The target is a Rhizobium response regulator with CheY-like receiver, AAA-type ATPase and DNA-binding domains, possibly represented here by just one domain.

Target sequence: MGKLDRNAITILIVDDELSVRMALRAELEDAAMTVIEARNATEALRELEANMNIEAVLSDIRMPGGFDGVALARLVERRWPFVRILLTSGERAVSDRDLPSGTRYIAKPYESRQVVATIRGMVRGYA

Starting nanobody, numbered sequentially: EVQLVESGGGVVQPGGSLRLSCVASRITFPPKYMAWYRQTPGNQRDWLATITIDGDAVYADSVKGRFTVSRDNAKNTVYLQMNSLRPEDTALYYCRDDLGDYWGQGTLVTVSS

The predicted pose of the binder on its target:
Amino acid sequence: MGKLDRNAITILIVDDELSVRMALRAELEDAAMTVIEARNATEALRELEANMNIEAVLSDIRMPGGFDGVALARLVERRWPFVRILLTSGERAVSDRDLPSGTRYIAKPYESRQVVATIRGMVRGYA
Amino acid sequence: EVQLVESGGGVVQPGGSLRLSCVASRITFPPKYMAWYRQTPGNQRDWLATITIDGDAVYADSVKGRFTVSRDNAKNTVYLQMNSLRPEDTALYYCRDDLGDYWGQGTLVTVSS
Repeated sequence: MGKLDRNAITILIVDDELSVRMALRAELEDAAMTVIEARNATEALRELEANMNIEAVLSDIRMPGGFDGVALARLVERRWPFVRILLTSGERAVSDRDLPSGTRYIAKPYESRQVVATIRGMVRGYA
Repeated sequence: EVQLVESGGGVVQPGGSLRLSCVASRITFPPKYMAWYRQTPGNQRDWLATITIDGDAVYADSVKGRFTVSRDNAKNTVYLQMNSLRPEDTALYYCRDDLGDYWGQGTLVTVSS
């Protein structure tokens, strides 16, 4: 039973830059996560509607067209309250009090291993 | 083949109000996410607001507090109430069925003295 455990985290990464998504995918897959990609908030909503297995979203706050990661996080909180959200930004300090429940923030620059550890803590709750 | 038609655009003075409508036709179910965008010449379309089928809405910072999106699912219609209009709100306004990637044809809003 346990060795066939399908507890791999399924994570949706949201970023408009291909090079960022490729680097994140490589690190997350090395950490045994299943990765789904989106280029913007609208594609992210499409993936969330299609994939009930998504457990976490990693999104840049700033995205082209103005539909930003904070607005996405608010919709996710309402529609998928158990999905955990990690937001990234280099330009804006955001206190945890301003974020929807289940949403945390990590400032750029970050190391990919820091992202992996944070996602695991948010989804599984252990170190 | 969903079809979206915007209406309600026009010329208004600064500080004025307009209400835009977007009627969706040729659909089986009301769209789960309807959105408003606007576009000025030489620029990409800017997202303004998204409303879910249940009526929950999120807004771009530039319009929050001035614009309100609402919907009437029985009429397959979404609305954008625009208050305290400014000259920089002058644009072509589009509604969109975000998940289906359908766009309306646009309605022009001009805010001018």

All structures and binding outcomes here come from modelling, and none has been measured.

What happens when the nanobody's proline 31 is changed to leucine, in CDR1? The change is predicted to stabilize the complex. Neither residue makes steady contact with the target, so any benefit is probably indirect, perhaps through loop shape. Elsewhere, binder Leu99 now rests against target Glu49, while binder Asp61 approaches the like-charged target Asp68. This design becomes the parent, the best so far, on which the next round builds.

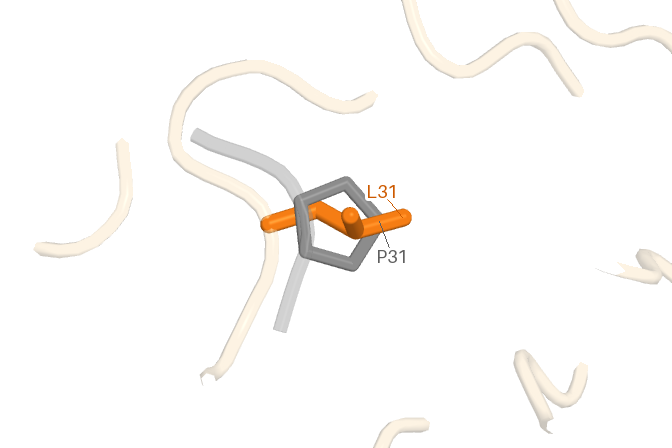
Proline 31 to leucine, with the old side chain gray and the new one orange; target residues, blue in these close-ups, are too distant to draw here. These views use one predicted model apiece and draw its polar contacts as dashes; only those that persist from model to model count as bonds in the text.

How does the parent fare with threonine 52 to phenylalanine in CDR2 and aspartate 101 to glutamate in CDR3? The pair is predicted to destabilize the complex greatly. Thr52 grazed the target's Leu75, and Asp101 formed a salt bridge with its Arg46. The variant has no reliable binding pose, and this round cannot separate the two changes.

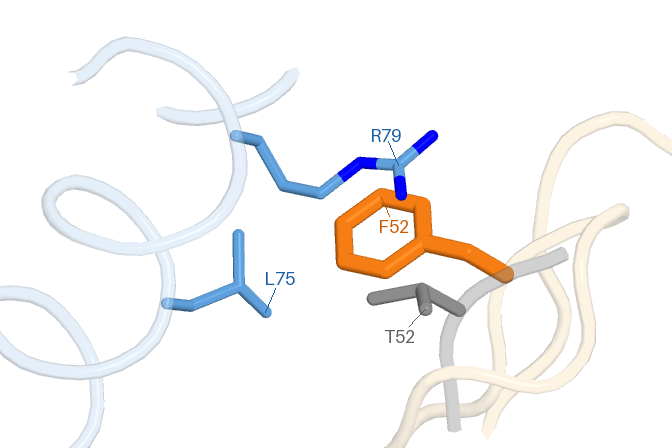
Threonine 52 to phenylalanine, with target Leu75 and Arg79.

What about threonine 50 to tryptophan, in CDR2? Strong destabilization is predicted. Thr50 lightly touched the target's Phe67 and Leu75, and with tryptophan the nanobody cannot be placed with confidence. Although these neighbors are hydrophobic, there may be too little room for a double ring.

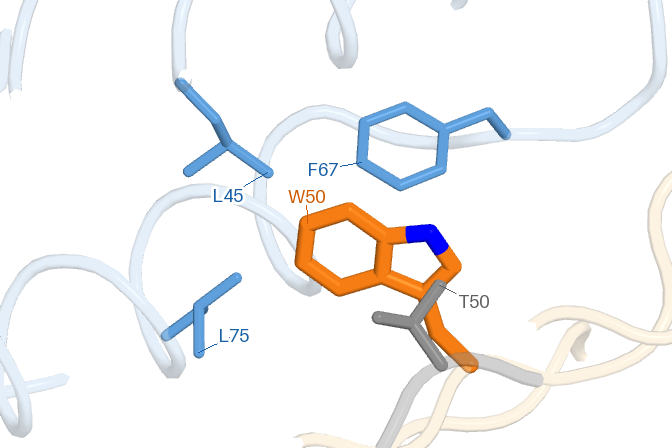
Threonine 50 to tryptophan, with target Leu45, Phe67 and Leu75.

What follows from valine 58 to phenylalanine in CDR2, with aspartate 98 to leucine in CDR3? Together they are predicted to destabilize the complex. Phe58 keeps valine's contact with the target's Leu75 but trades Ala71 for Arg74. Leu98, like aspartate, lies against target Thr42 and has a backbone hydrogen bond to Arg46. Binder Tyr33 gains target Leu75, while binder Leu99 loses target Leu45. These mixed shifts single out neither change.

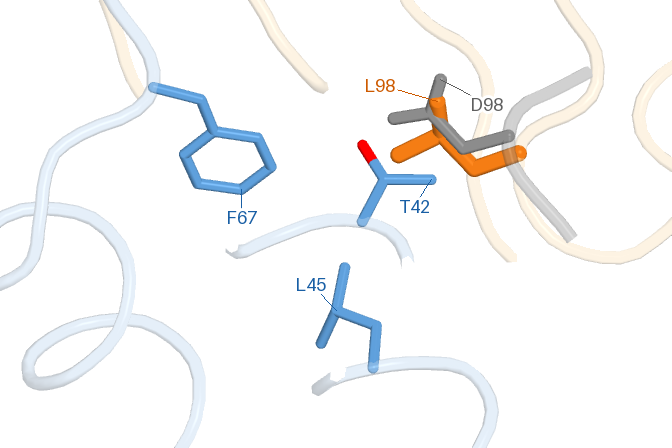
Aspartate 98 to leucine, with target Thr42, Leu45 and Phe67.

What if tyrosine 33 changes to phenylalanine in CDR1, alongside aspartate 101 to glutamate? The model predicts a less stable complex. Phe33 still presses against the target's Leu45 and Glu49 and adds Arg79 and Trp80, but without a hydroxyl it loses the hydrogen bond to Glu49. Glu101 preserves the salt bridge to target Arg46. The missing hydrogen bond is a plausible cause, though the pairing leaves that uncertain.

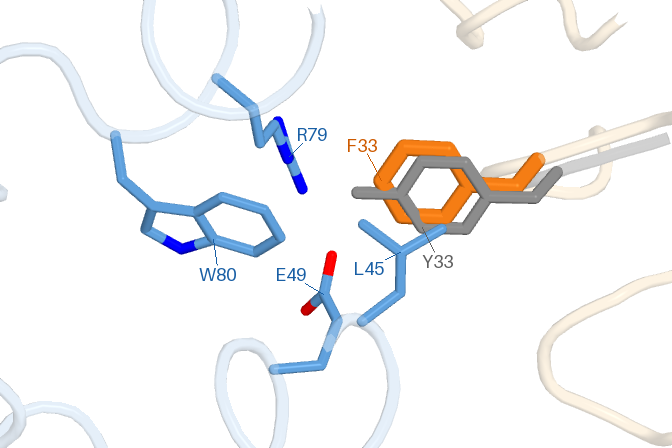
Tyrosine 33 to phenylalanine, with target Leu45, Glu49, Arg79 and Trp80.

How does tyrosine 33 to isoleucine compare with the parent? It is predicted to destabilize the complex. Ile33 touches only the target's Leu45, giving up both the packing and the hydrogen bond with Glu49. Hydrophobicity alone seems insufficient at this partly polar site.

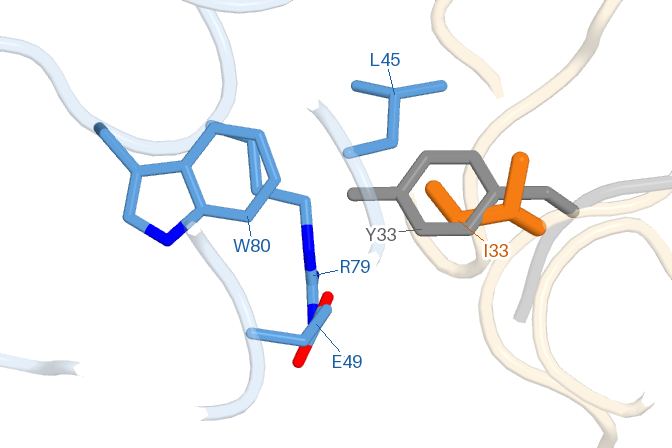
Tyrosine 33 to isoleucine, with target Leu45, Glu49, Arg79 and Trp80.

What comes of threonine 52 to leucine and aspartate 56 to tyrosine, both in CDR2? This combination is predicted to stabilize the complex greatly. Where threonine only brushed the target's Leu75, Leu52 nestles against Leu75, Arg78 and Arg79. Tyr56 keeps aspartate's contact with Arg78 and adds Leu75. Binder Thr50 also settles onto Leu75 and binder Asp54 gains a salt bridge to Arg78, although Leu99 loses target Leu45.

The larger side chains probably cover this helical patch better, since arginine offers a nonpolar stem as well as a charged tip. Neither change can be credited alone, and both join Leu31 in the new parent.

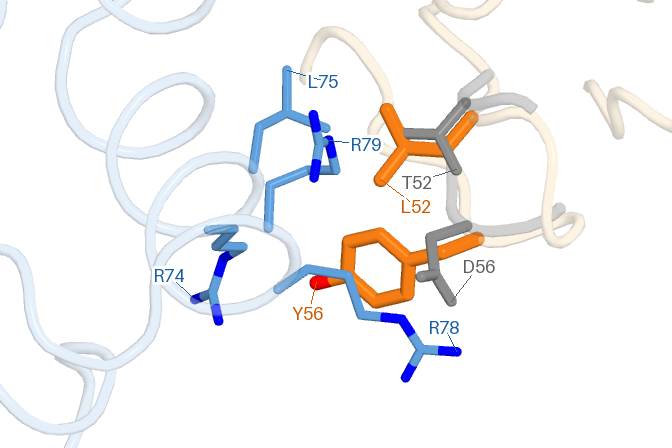
Aspartate 56 to tyrosine and threonine 52 to leucine, with target Arg74, Leu75, Arg78 and Arg79.

What is the effect of tyrosine 56 back to aspartate, plus aspartate 98 to asparagine? A large loss of stability is predicted, and no dependable pose emerges. In the parent, Tyr56 covered the target's Leu75 and Arg78, while Asp98 met Thr42 and Arg46. Disturbing either site could be responsible.

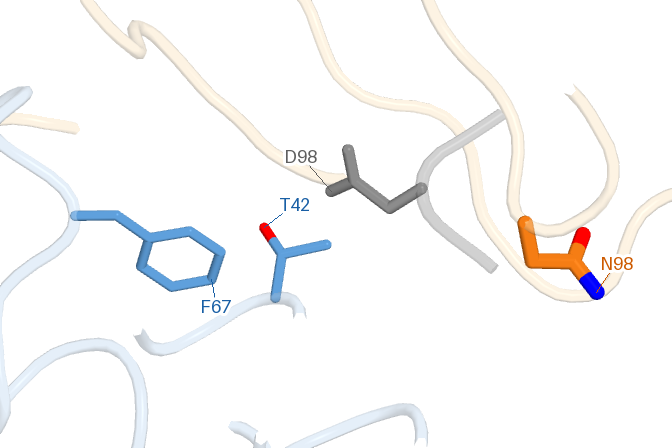
Aspartate 98 to asparagine, overlaid on the parent's pose, with target Thr42 and Phe67.

What does aspartate 54 to threonine do in CDR2? It is predicted to destabilize the complex severely, leaving the pose uncertain. Asp54 formed a salt bridge with the target's Arg78. Neutral threonine cannot do so, which suggests that the charge pairing matters.

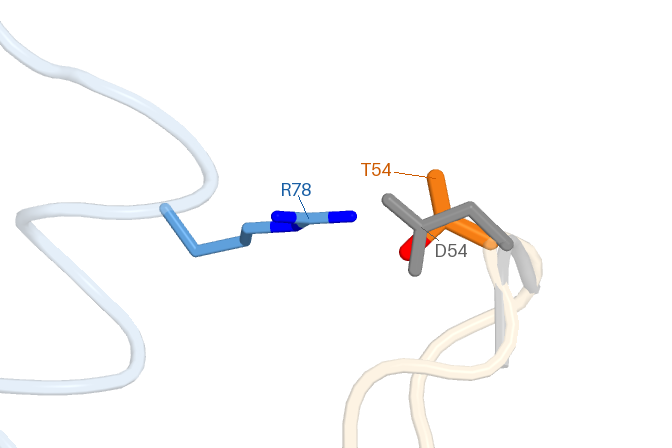
Aspartate 54 to threonine, overlaid on the parent's pose, with target Arg78.

How about tyrosine 56 to lysine? The predicted complex is far less stable, with no trustworthy pose. Lysine removes the ring that lay over the target's Leu75 and Arg78, and its positive charge may be repelled by the arginines of that helix.

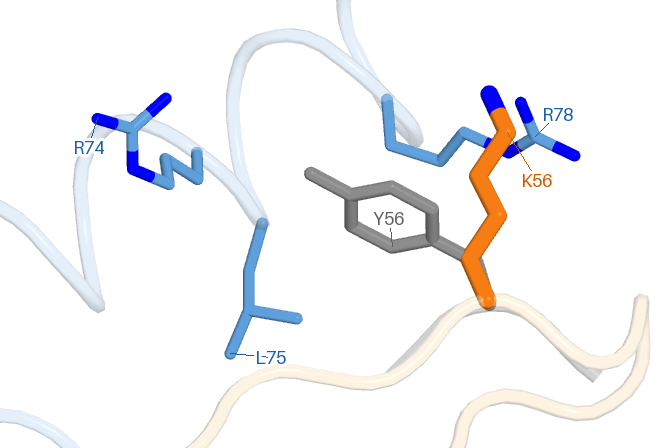
Tyrosine 56 to lysine, overlaid on the parent's pose, with target Arg74, Leu75 and Arg78.

What happens with lysine 32 to leucine, in CDR1? Predicted stability is about the same, so the parent stays. Lys32 formed a salt bridge with the target's Glu49 but also sat near the positive Arg79, whereas Leu32 merely skims Glu49. Binder Tyr33 and Leu52 also lose their contacts with Arg79. Relief from repulsion may offset these losses.

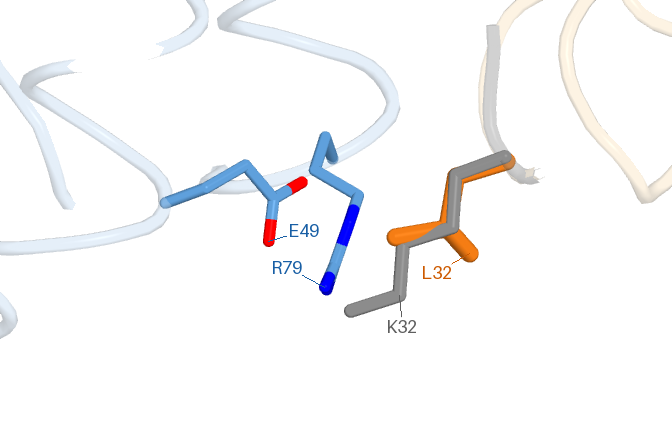
Lysine 32 to leucine, with target Glu49 and Arg79.

What does aspartate 98 to asparagine do by itself? It is predicted to destabilize the complex sharply. Asn98 retains aspartate's contacts with the target's Thr42 and Arg46 and even adds a hydrogen bond to Thr42, while binder Leu99 loses its backbone hydrogen bond to Arg46. These small shifts do not readily explain so large a drop. This change alone could account for the result of its earlier pairing with Asp56.

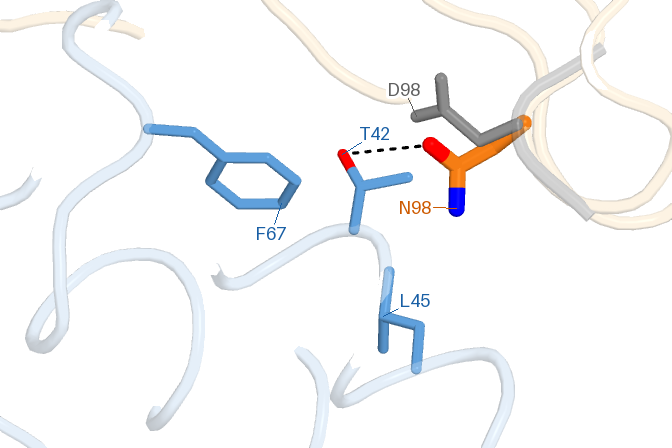
Aspartate 98 to asparagine, with target Thr42, Leu45 and Phe67.

Where does tyrosine 56 to tryptophan lead? The complex is predicted to be about as stable as before, and the parent is kept. Trp56 holds the target's Leu75 and Arg78 and extends to Arg74, and binder Asp61 gains a salt bridge to target Arg97. However, binder Thr50 and Val58 lose Leu75. The larger ring appears to redistribute contacts without a net gain.

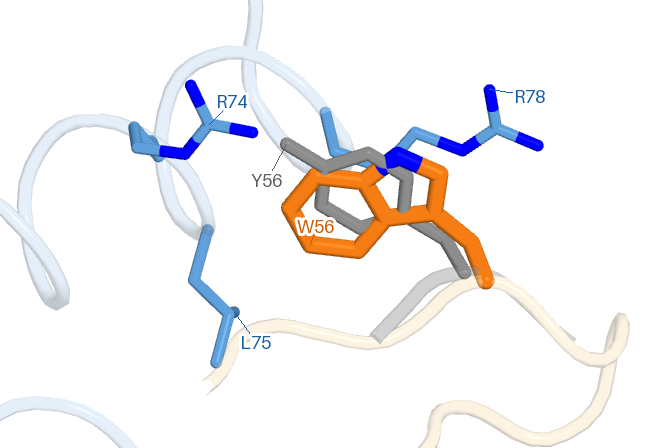
Tyrosine 56 to tryptophan, with target Arg74, Leu75 and Arg78.

How does the parent respond to tyrosine 33 to lysine? Severe destabilization is predicted, and the model cannot settle on a pose. Tyr33 packed against the target's Leu45 and Glu49 and hydrogen-bonded to Glu49 and Arg79. Lysine could in principle pair with Glu49, but it probably cannot replace the combination of ring and hydroxyl.

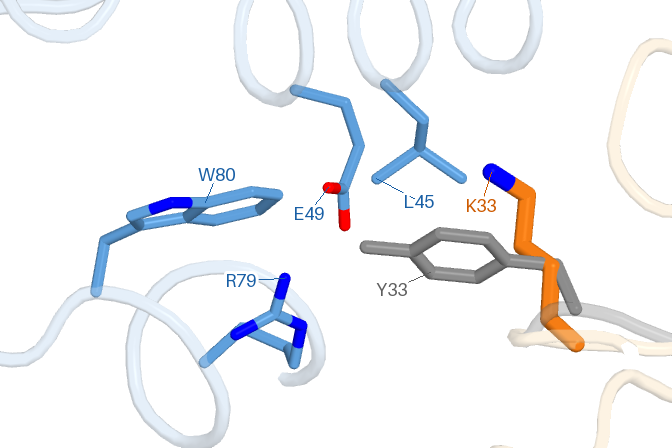
Tyrosine 33 to lysine, overlaid on the parent's pose, with target Leu45, Glu49, Arg79 and Trp80.

What results from aspartate 54 to tryptophan? This is predicted to destabilize the complex greatly, with no credible pose. Like threonine, tryptophan cannot form the salt bridge to the target's Arg78. Similar outcomes with a small and a large neutral residue point toward a need for negative charge.

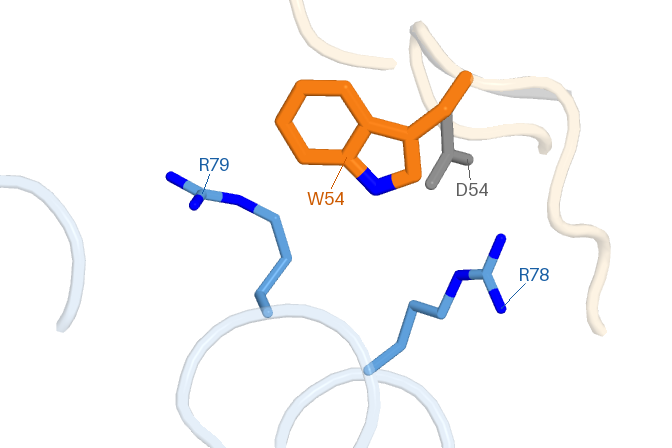
Aspartate 54 to tryptophan, overlaid on the parent's pose, with target Arg78 and Arg79.

What about leucine 99 to alanine, in CDR3? The prediction is a less stable complex. Ala99 keeps the backbone hydrogen bond to the target's Arg46 but loses leucine's packing against Arg46 and Glu49. Binder Tyr33 and Leu52 also lose contact with target Arg79. The side chain's bulk therefore seems to contribute.

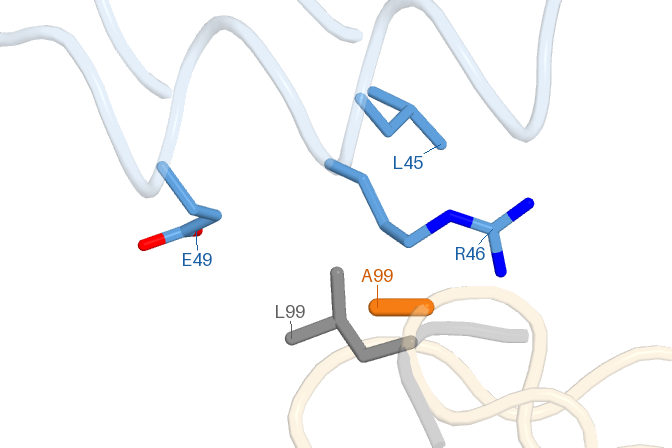
Leucine 99 to alanine, with target Leu45, Arg46 and Glu49.

What happens when tyrosine 33 to threonine accompanies aspartate 98 to arginine? The two are predicted to destabilize the complex heavily, and the pose is unresolved. Threonine is probably too short to reproduce tyrosine's contacts with the target's Leu45, Glu49 and Arg79. Arginine brings positive charge to a position that met target Thr42 and Arg46. Either or both could be responsible.

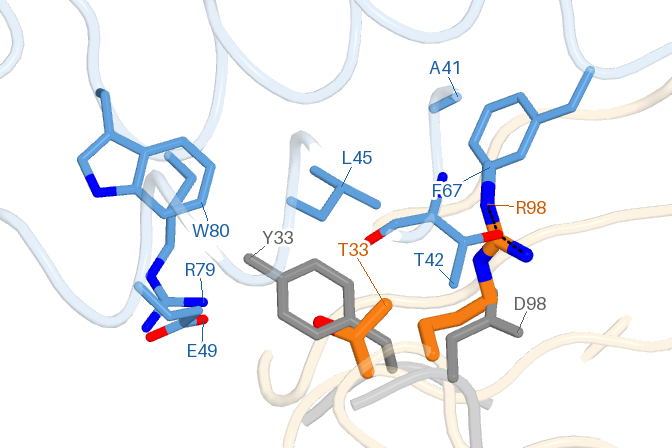
Tyrosine 33 to threonine and aspartate 98 to arginine, with target residues including Thr42, Leu45, Glu49 and Arg79.

The best design overall carries proline 31 to leucine, threonine 52 to leucine and aspartate 56 to tyrosine. It has a confidently modelled interface and is predicted to form a far more stable complex than the starting nanobody.

Final sequence: EVQLVESGGGVVQPGGSLRLSCVASRITFPLKYMAWYRQTPGNQRDWLATILIDGYAVYADSVKGRFTVSRDNAKNTVYLQMNSLRPEDTALYYCRDDLGDYWGQGTLVTVSS

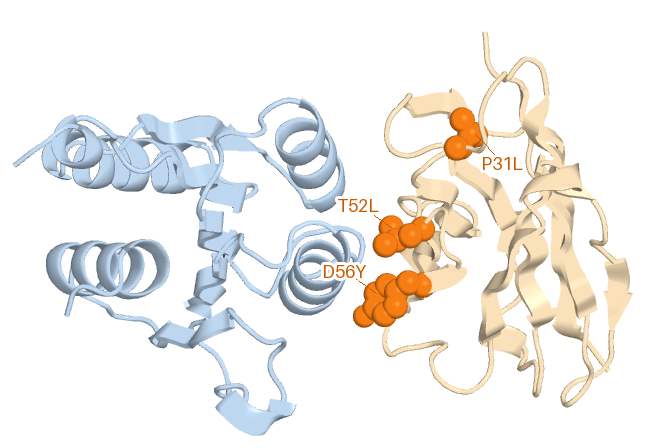
The whole final complex, with the target pale blue, the nanobody pale orange and the changed side chains as orange spheres.

Against this target, the predictions favor covering the helix bearing Leu75, Arg78 and Arg79 with leucine at binder position 52 and tyrosine or tryptophan at 56, supported by Thr50, Val58 and the negative charge of Asp54. On the helix bearing Thr42, Leu45, Arg46 and Glu49, they favor the ring and hydroxyl of binder Tyr33, aspartate at 98 and the bulk of Leu99. Binder Asp101 supplies a salt bridge to Arg46, and framework Trp47, never varied, contacts target Gly65, Phe67 and Ala71. Leucine is preferred to proline at binder position 31, while 32 tolerates lysine or leucine.

The predictions argue against tryptophan at 50, neutral residues at 54, lysine at 56, asparagine at 98, alanine at 99 and every tested replacement for Tyr33.